# Side-chain changes in a nanobody against a thiol peroxidase

The target is a thiol peroxidase (atypical 2-Cys peroxiredoxin) from Burkholderiales.

Target sequence: MTRLTLKGTPVYTEGHLPVVGHEAPKFTLTGKDLVDVGLEQFGMQRKLLNIVPSLEMPTCAASLRRFNDHARQTPGTVVLSISHDLPFATQSRIDAAQLDRVVALSLFRSPHFARAYGVDIVSGPLKGLTARAVLVLDGHNRVLHAQLVREITDEPDYALAAAALTRSC

Starting nanobody, numbered sequentially along the chain: EVQLVESGGGLVQPGGSLTLSCAASGSISRDYEMAWYRQAPGKKRELVAGITSGGIQLYMDSVKGRFTISRDNAKNSVYLQMNSLRAEDTAVYYCAAFRLGSWGSLTYWGQGTLVTVSS

Structure prediction before any mutation:
């Protein structure tokens, strides 16, 4: 178990955040039109995984715009926004905000992802949602950067994530 | 469908320079981000540099300051100017095209051009 906070109140997660230098756990999540989307479908692009409890939380939505803007300046980069939100809701938000580097992926029928990534909230009012985490993967899905956000309402470290997008192995 | 053909590889001494070219058989102007990758013997293919459709450049830390990527949309071509070459730059260099609004499944690769940096 890992101890996090929600506005200072303890929150516990299960699983382990993927380790820098290791291959990221494979997944199949649900994209727009309810299509299954595997990690392998993004090929040799660099992937920024934006894992959030819900895009309906304001700081989670703010992060998505920041990461889209970074990806517009880093050719060959895709942002994967990952949450339990249904694909329809997240795709509508992405389309309205014109986030053209973001792919919305839903966990709603993917029960193993949150534990495999060490983000499964098992206590408190957010139980069943994910913690906030940011990972950067290279073209071979090796982890270049991994951050578990300690206070769930805080924003991630954008500078460290952006720096990882140019890191050589 | 886009076909990519790299050229300009060869043998060069350490400290030397080469220019790689990538010619596309179809239009790459507005819909494609372009990149150069390389694969050294016994290693996995890795990103070297990329360029957006609007000309924003990205360099991996290992080549920043030594390599310059550019594109000429009118000629459907992408270039990699490599200066201050080192032995560790020896690799097969590949041109890649990523179609904007598509992921992974619409990536196009050239066949590669060999760069050897050796005395």
């Amino acid at each position: 178990m890992t101890r996090l906070t929600l506005k200072g109140t303890p929150v516990y997660t299960e699983g382990h955040l993927p380790v820098v230098g290791h291959e990221a756990p494979k997944f199949t999540l649900t994209g727009k039109d309810l299509v299954d989307v595997g990690l392998e479908q993004f090929g040799m692009q660099r992937k920024l995984l934006n894992i959030v409890p819900s895009l309906e939380m304001p700081t989670c939505a703010a992060s998505l715009r920041r990461f889209n803007d970074h990806a517009r300046q880093t050719p060959g980069t895709v942002v994967l926004s990952i949450s339990h939100d249904l694909p329809f809701a997240t795709q509508s938000r992405i389309d309205a905000a014109q986030l053209d580097r973001v792919v919305a992926l839903s966990l709603f029928r993917s029960p193993h992802f949150a534990r495999a990534y060490g983000v499964d909230i098992v206590s408190g009012p957010l139980k069943g949602l994910t913690a906030r985490a940011v990972l950067v993967l290279d073209g071979h899905n090796r982890v270049l950067h991994a951050q578990l956000v300690r206070e769930i309402t805080d924003e991630p470290d954008y500078a460290l994530a952006a720096a990882a997008l140019t890191r050589s192995c | 469908e886009v076909q990519l053909v790299e050229s300009g590889g060869g043998l060069v001494q350490p400290g030397g320079s080469l220019t790689l070219s990538c010619a596309a058989s179809g239009s790459i102007s507005r819909d494609y981000e372009m990149a150069w990758y390389r694969q050294a013997p016994g290693k996995k293919r890795e990103l070297v540099a990329g360029i957006t459709s609007g000309g924003i450049q990205l360099y991996m830390d290992s080549v920043k300051g030594r390599f310059t990527i550019s594109r000429d949309n009118a000629k459907n071509s992408v270039y990699l100017q490599m200066n201050s070459l080192r032995a560790e730059d020896t690799a097969v260099y590949y041109c890649a095209a990523f179609r904007l609004g598509s992921w992974g499944s619409l990536t196009y690769w050239g066949q590669g051009t060999l760069v050897t940096v050796s005395s």

All structures, and all gains, losses and neutral effects, are computational estimates rather than measurements.

## Trial 1: Positions 33, 51 and 103

After mutation of the binder's glutamate 33 to leucine, isoleucine 51 to tryptophan and tryptophan 103 to leucine, it is predicted to bind far more loosely. In the starting design, Glu33 in CDR1 forms a salt bridge with target Arg101, hydrogen-bonds to the backbone of target Gly76 and rests against target Pro75. Ile51 in CDR2 grazes that proline, while Trp103 in CDR3 lies against target Phe42 and Val103.

The variant cannot be placed reliably on the target, and no single mutation can be blamed. The starting design remains the running best.

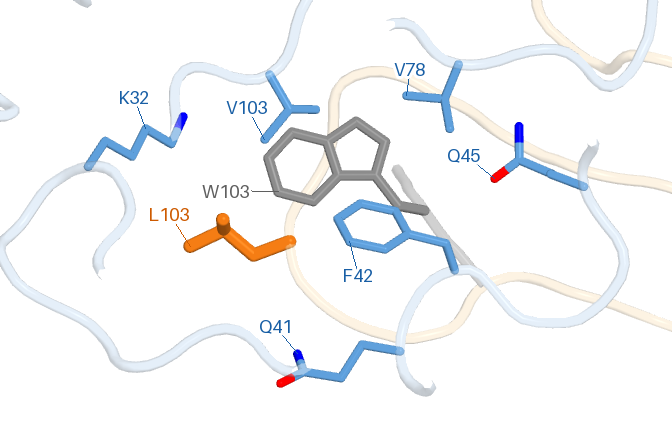
Tryptophan 103 (gray) to leucine (orange), laid onto the earlier pose, with target residues in blue, including Phe42 and Val103. Throughout, dashed lines are the polar contacts of just the one model drawn; a bond that most other predictions lack is treated as absent in the text.

## Trial 2: Position 56

According to the model, mutating isoleucine 56 to leucine likely diminishes binding. Either side chain at this CDR2 position leans on target Gln73, so the contacts do not explain the loss. Isoleucine branches closer to the backbone, which may suit the loop better, and it stays.

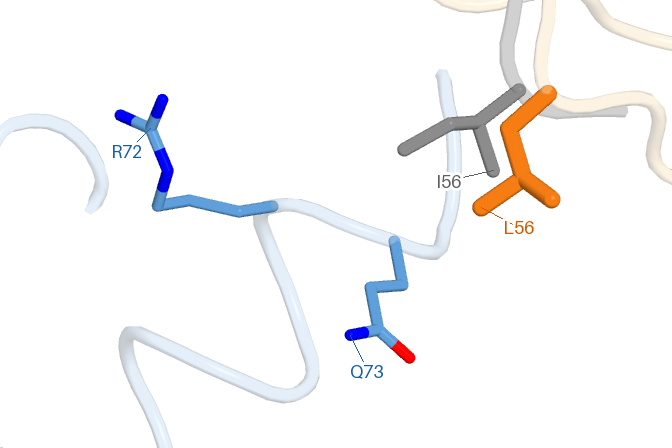
Isoleucine 56 to leucine, with target Arg72 and Gln73.

## Trial 3: Position 33

When glutamate 33 to lysine is modeled, the complex is greatly destabilized. No dependable binding arrangement emerges. Lysine would put a positive charge beside target Arg101, probably replacing the salt bridge with repulsion. Both this lysine and the earlier leucine remove the carboxylate, which suggests that the site needs an acid. Glu33 is kept.

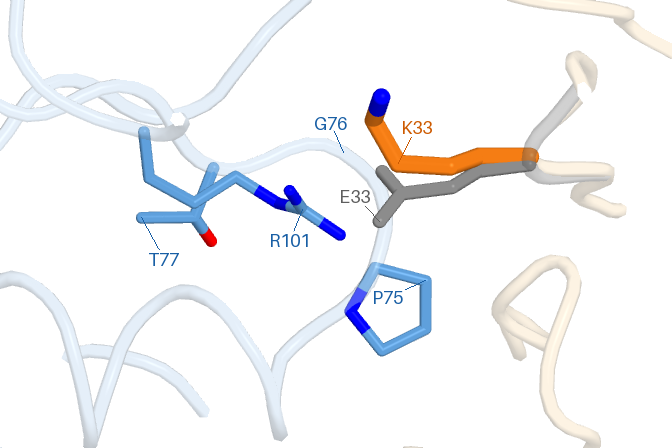
Glutamate 33 to lysine, laid onto the earlier pose, with target Pro75, Gly76 and Arg101.

## Trial 4: Position 103

Once tryptophan 103 is mutated to isoleucine, affinity is expected to be about unchanged. The large ring's contacts with target Phe42 and Val103 give way to isoleucine packing against target Val37. One hydrophobic contact may compensate for the others, or the ring may simply contribute little. The running best keeps Trp103.

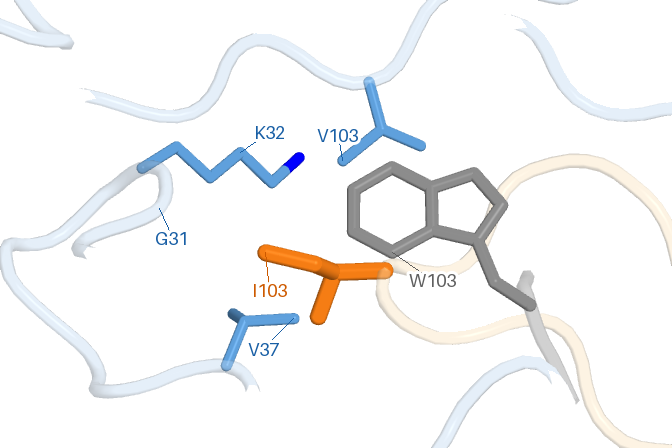
Tryptophan 103 to isoleucine, with the old binder laid onto the new pose near target Lys32, Val37 and Val103.

## Trial 5: Position 58

With leucine 58 mutated to alanine, predicted binding goes down. Leu58 in CDR2 spans target Thr74 and Pro75, in a loop, and target Thr166, in a helix. Alanine still meets the loop but no longer reaches the helix. Leucine's length probably matters for bridging the two, and it is retained.

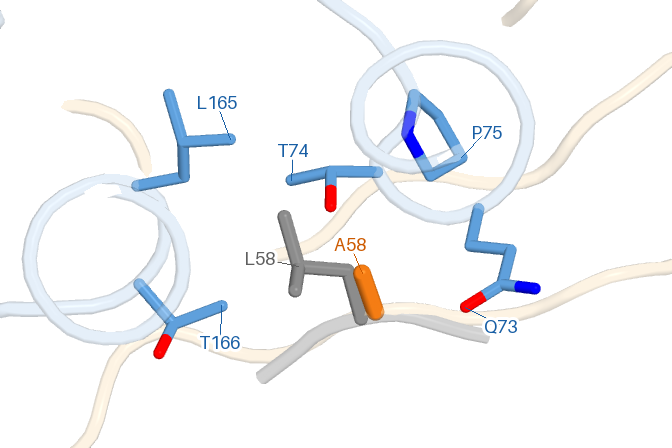
Leucine 58 to alanine, with target Thr74, Pro75 and Thr166.

## Trial 6: Position 58

The predicted affinity conferred by leucine 58 to tyrosine falls far below that of the running best. Where leucine fits against target Thr74, Pro75 and Thr166, the tyrosine variant yields no trustworthy complex. Its rigid ring may be too bulky, which, together with the alanine result, points to a space for a medium-sized side chain. Leu58 stays.

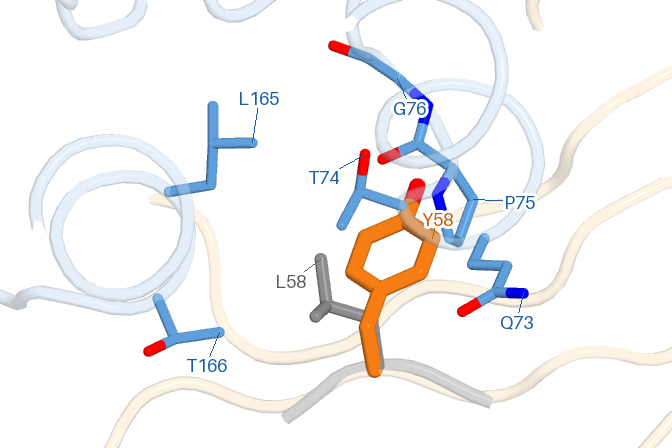
Leucine 58 to tyrosine, laid onto the earlier pose, with target Thr74, Pro75 and Thr166.

## Trial 7: Position 100

After mutation of leucine 100 to isoleucine, the binder is predicted to bind more tightly. Leucine at this CDR3 position only brushes target Arg101, whereas isoleucine settles against it. Arginine has a hydrocarbon stem that can support nonpolar packing, and the shifted branch may reach it better. Ile100 enters the running best.

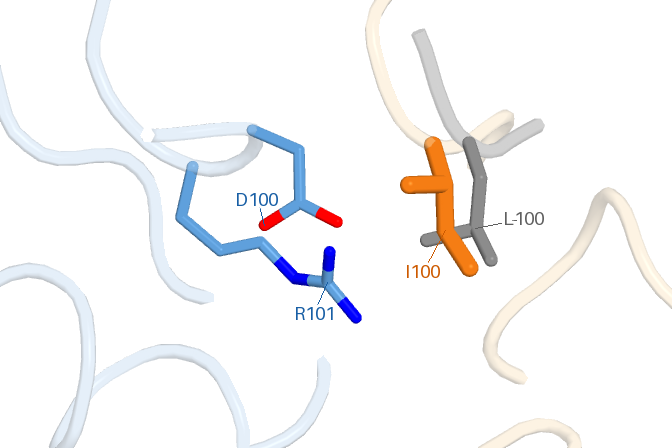
Leucine 100 to isoleucine, with target Asp100 and Arg101.

## Trial 8: Position 101

The model indicates that mutating glycine 101 to leucine likely enhances binding. Neither residue makes much contact: glycine skims target Asp100, and leucine skims target Phe42 and Val103.

The larger changes lie elsewhere. Binder Ile100 gains packing with target Val78, binder Ser102 meets target Lys32, and framework Ser62 hydrogen-bonds to target Ser168, while binder Trp103 leaves target Val37 and Val103. Replacing a flexible glycine may favor a CDR3 shape that seats the binder better. Leu101 is carried forward.

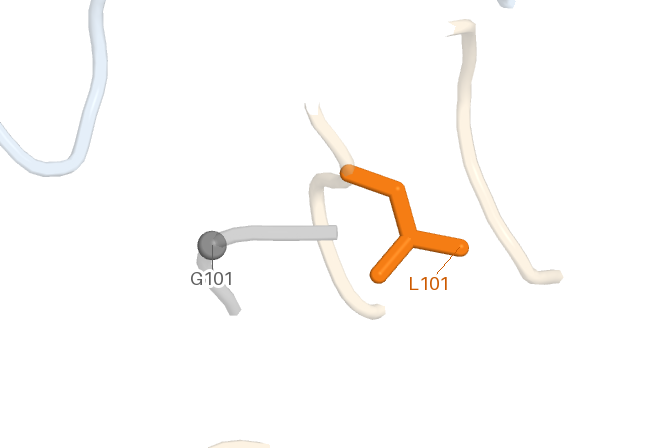
Glycine 101 to leucine, with the old binder laid onto the new pose and no target residue near enough to draw.

## Trial 9: Position 56

When isoleucine 56 to threonine is modeled, the complex is essentially unaffected. Threonine preserves the contact with target Gln73. Like isoleucine, and unlike leucine, it branches at the beta carbon, so shape may count for more than hydrophobicity beside this polar residue. The running best keeps Ile56.

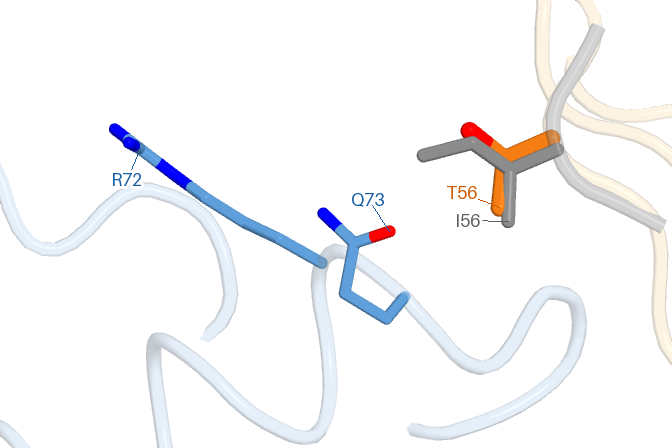
Isoleucine 56 to threonine, with target Arg72 and Gln73.

## Trial 10: Position 100

Once isoleucine 100 is mutated to phenylalanine, affinity is expected to be lower. Both residues sit against target Val78 and Arg101, so the contacts alone do not account for the drop. A flat ring may fit this surface less well than a branched aliphatic chain. Ile100 stays in place.

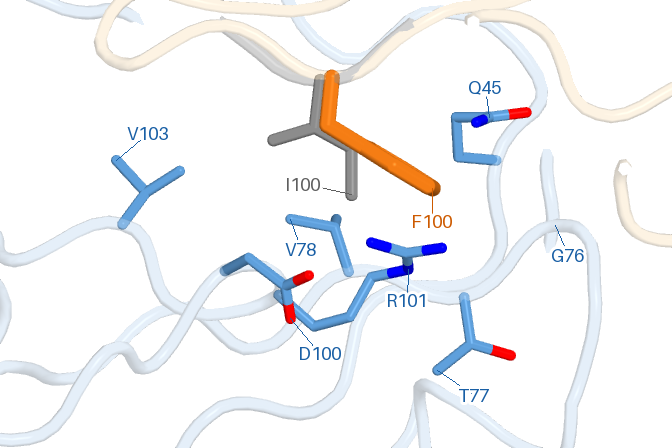
Isoleucine 100 to phenylalanine, with target Val78, Arg101 and Val103.

## Trial 11: Positions 98, 100 and 106

With phenylalanine 98 mutated to methionine, isoleucine 100 to leucine and leucine 106 to isoleucine, all in CDR3, predicted binding goes up. Phe98 rests on target Gln45, whereas Met98 only grazes target Gln45 and Gly76, and binder Ser105 gains packing against that glutamine. Leu100 keeps the contacts with target Val78 and Arg101 and adds target Phe42 and Val103, covering more of a hydrophobic patch. Neither residue at binder position 106 makes a lasting contact with the target.

This trial alone cannot divide the credit among the mutations. All three pass into the running best.

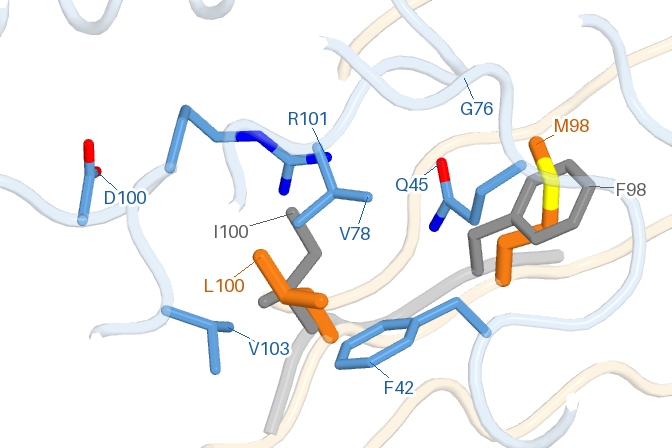
Isoleucine 100 to leucine and phenylalanine 98 to methionine, with target Phe42, Gln45, Val78, Arg101 and Val103.

## Trial 12: Position 103

The computed affinity conferred by tryptophan 103 to proline trails that of the running best. Trp103 now engages target Gln41 through a backbone hydrogen bond, which proline exchanges for packing against target Val35. Binder Ser102 loses target Lys32, and binder Ser105 trades packing against target Phe42 for a hydrogen bond to its backbone.

Proline lacks an amide hydrogen and restricts the main chain, so it probably disturbs this stretch of CDR3. Trp103 is retained.

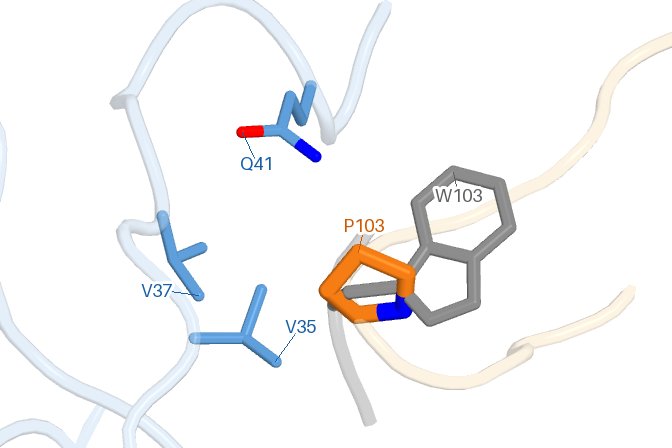
Tryptophan 103 to proline, with target Val35, Val37 and Gln41.

## Trial 13: Position 100

After mutation of leucine 100 to isoleucine, the binder is predicted to bind about as before. Isoleucine keeps target Val78 and Arg101, gives up target Phe42 and Val103, and picks up target Gln45. Binder Ser105 shifts a hydrogen bond from that glutamine to the backbone of target Phe42.

Leucine's wider contacts thus bring no clear advantage, suggesting that the gain in trial 11 owes more to Met98, Ile106 or both. Isoleucine's advantage in trial 7 apparently depends on the surrounding loop. Leu100 stays.

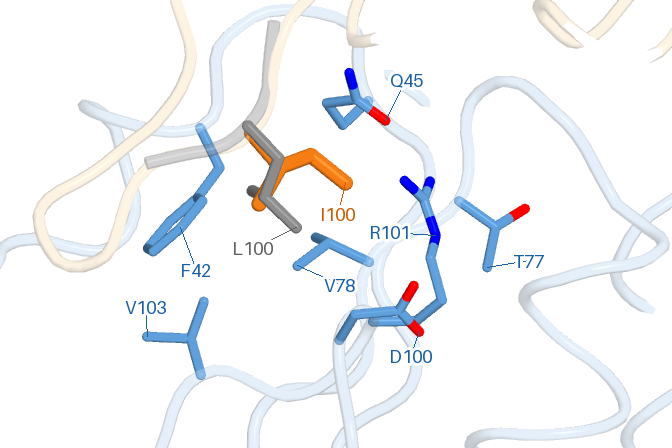
Leucine 100 to isoleucine, with target Phe42, Gln45, Val78, Arg101 and Val103.

## Trial 14: Position 103

By the model's estimate, mutating tryptophan 103 to tyrosine likely has little effect on binding. Tyrosine preserves the backbone hydrogen bond to target Gln41, while binder Ser105 again moves a hydrogen bond from target Gln45 to the backbone of target Phe42. Alongside the isoleucine and proline results, this suggests that the main chain matters more here than the side chain. The running best is unchanged.

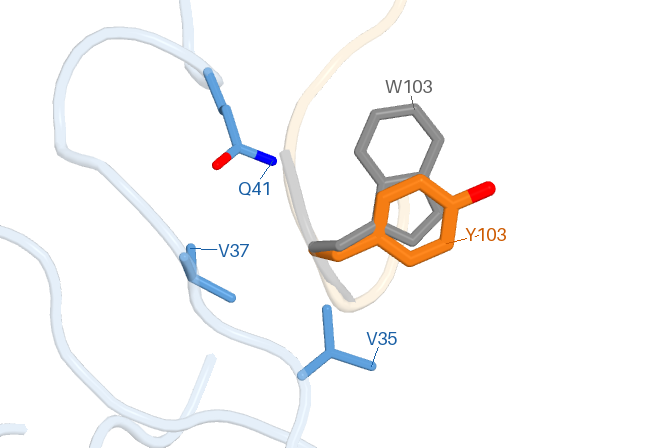
Tryptophan 103 to tyrosine, with target Val35, Val37 and Gln41.

## Trial 15: Positions 50, 101 and 102

When glycine 50 to serine, leucine 101 to asparagine and serine 102 to leucine are modeled together, the complex is severely destabilized. In the running best, Gly50 in CDR2 lightly touches target Pro75. In CDR3, Leu101 skims target Phe42 and Val103, and Ser102 lies against target Lys32.

The variant's placement is too uncertain to assign contacts. Crowding near the proline, added polarity beside the hydrophobic patch and bulk beside the lysine are all possible causes. None of the mutations is kept.

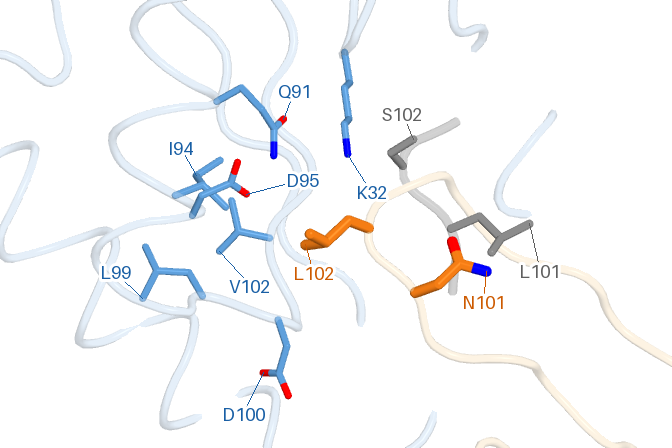
Serine 102 to leucine and leucine 101 to asparagine, laid onto the earlier pose, with target residues including Lys32, Ile94 and Asp100.

## Trial 16: Positions 50, 57 and 104

Once glycine 50 is mutated to tyrosine, glutamine 57 to histidine and glycine 104 to isoleucine, affinity is expected to be far lower. The original contacts are all light: binder Gly50 with target Pro75, binder Gln57 with target Gln73, and binder Gly104 with target Gln41 and Phe42.

No reliable complex is obtained for the variant. Glycines often occupy tight spaces or unusual backbone conformations, so large replacements in CDR2 and CDR3 may distort the loops, although no mutation is tested alone. The running best stands.

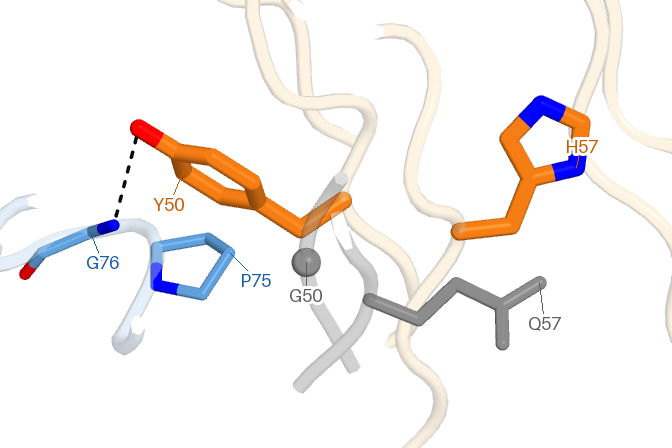
Glycine 50 to tyrosine and glutamine 57 to histidine, with target Pro75 and Gly76.

## The resulting design

The overall best is the design from trial 11, predicted to bind far better than the start. It differs from the start by phenylalanine 98 to methionine, glycine 101 to leucine and leucine 106 to isoleucine.

Final sequence: EVQLVESGGGLVQPGGSLTLSCAASGSISRDYEMAWYRQAPGKKRELVAGITSGGIQLYMDSVKGRFTISRDNAKNSVYLQMNSLRAEDTAVYYCAAMRLLSWGSITYWGQGTLVTVSS

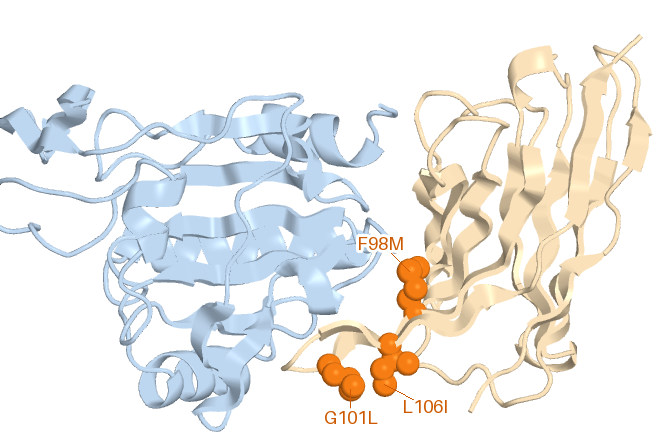
The whole final complex, with the target pale blue, the binder pale orange and side chains that differ from the start as orange spheres.

## What this target wants from a binder

Around target Pro75, the predictions favor glutamate at binder position 33, paired with target Arg101, and a medium-sized hydrophobic residue, leucine, at 58 to reach target Thr166. A beta-branched residue suits binder position 56, beside target Gln73.

In CDR3, they favor leucine or isoleucine at 100 against target Val78 and Arg101, leucine over glycine at 101, and Met98 together with Ile106. Binder position 103 tolerates several side chains, and in the final design its backbone and that of Ser105 hydrogen-bond to target Gln41.

The modeled interface also includes framework residues that no trial varies. Binder Tyr37 and Trp109 meet target Met44, binder Lys44 and Arg45 meet target His140, and binder Met60 to Ser62 run along target Thr166 and Ser168.

The predictions disfavor a binder with lysine at 33, leucine at 56, alanine or tyrosine at 58, phenylalanine at 100 or proline at 103. They also suggest caution in replacing the binder's Gly50 and Gly104, though that evidence comes only from combined mutations.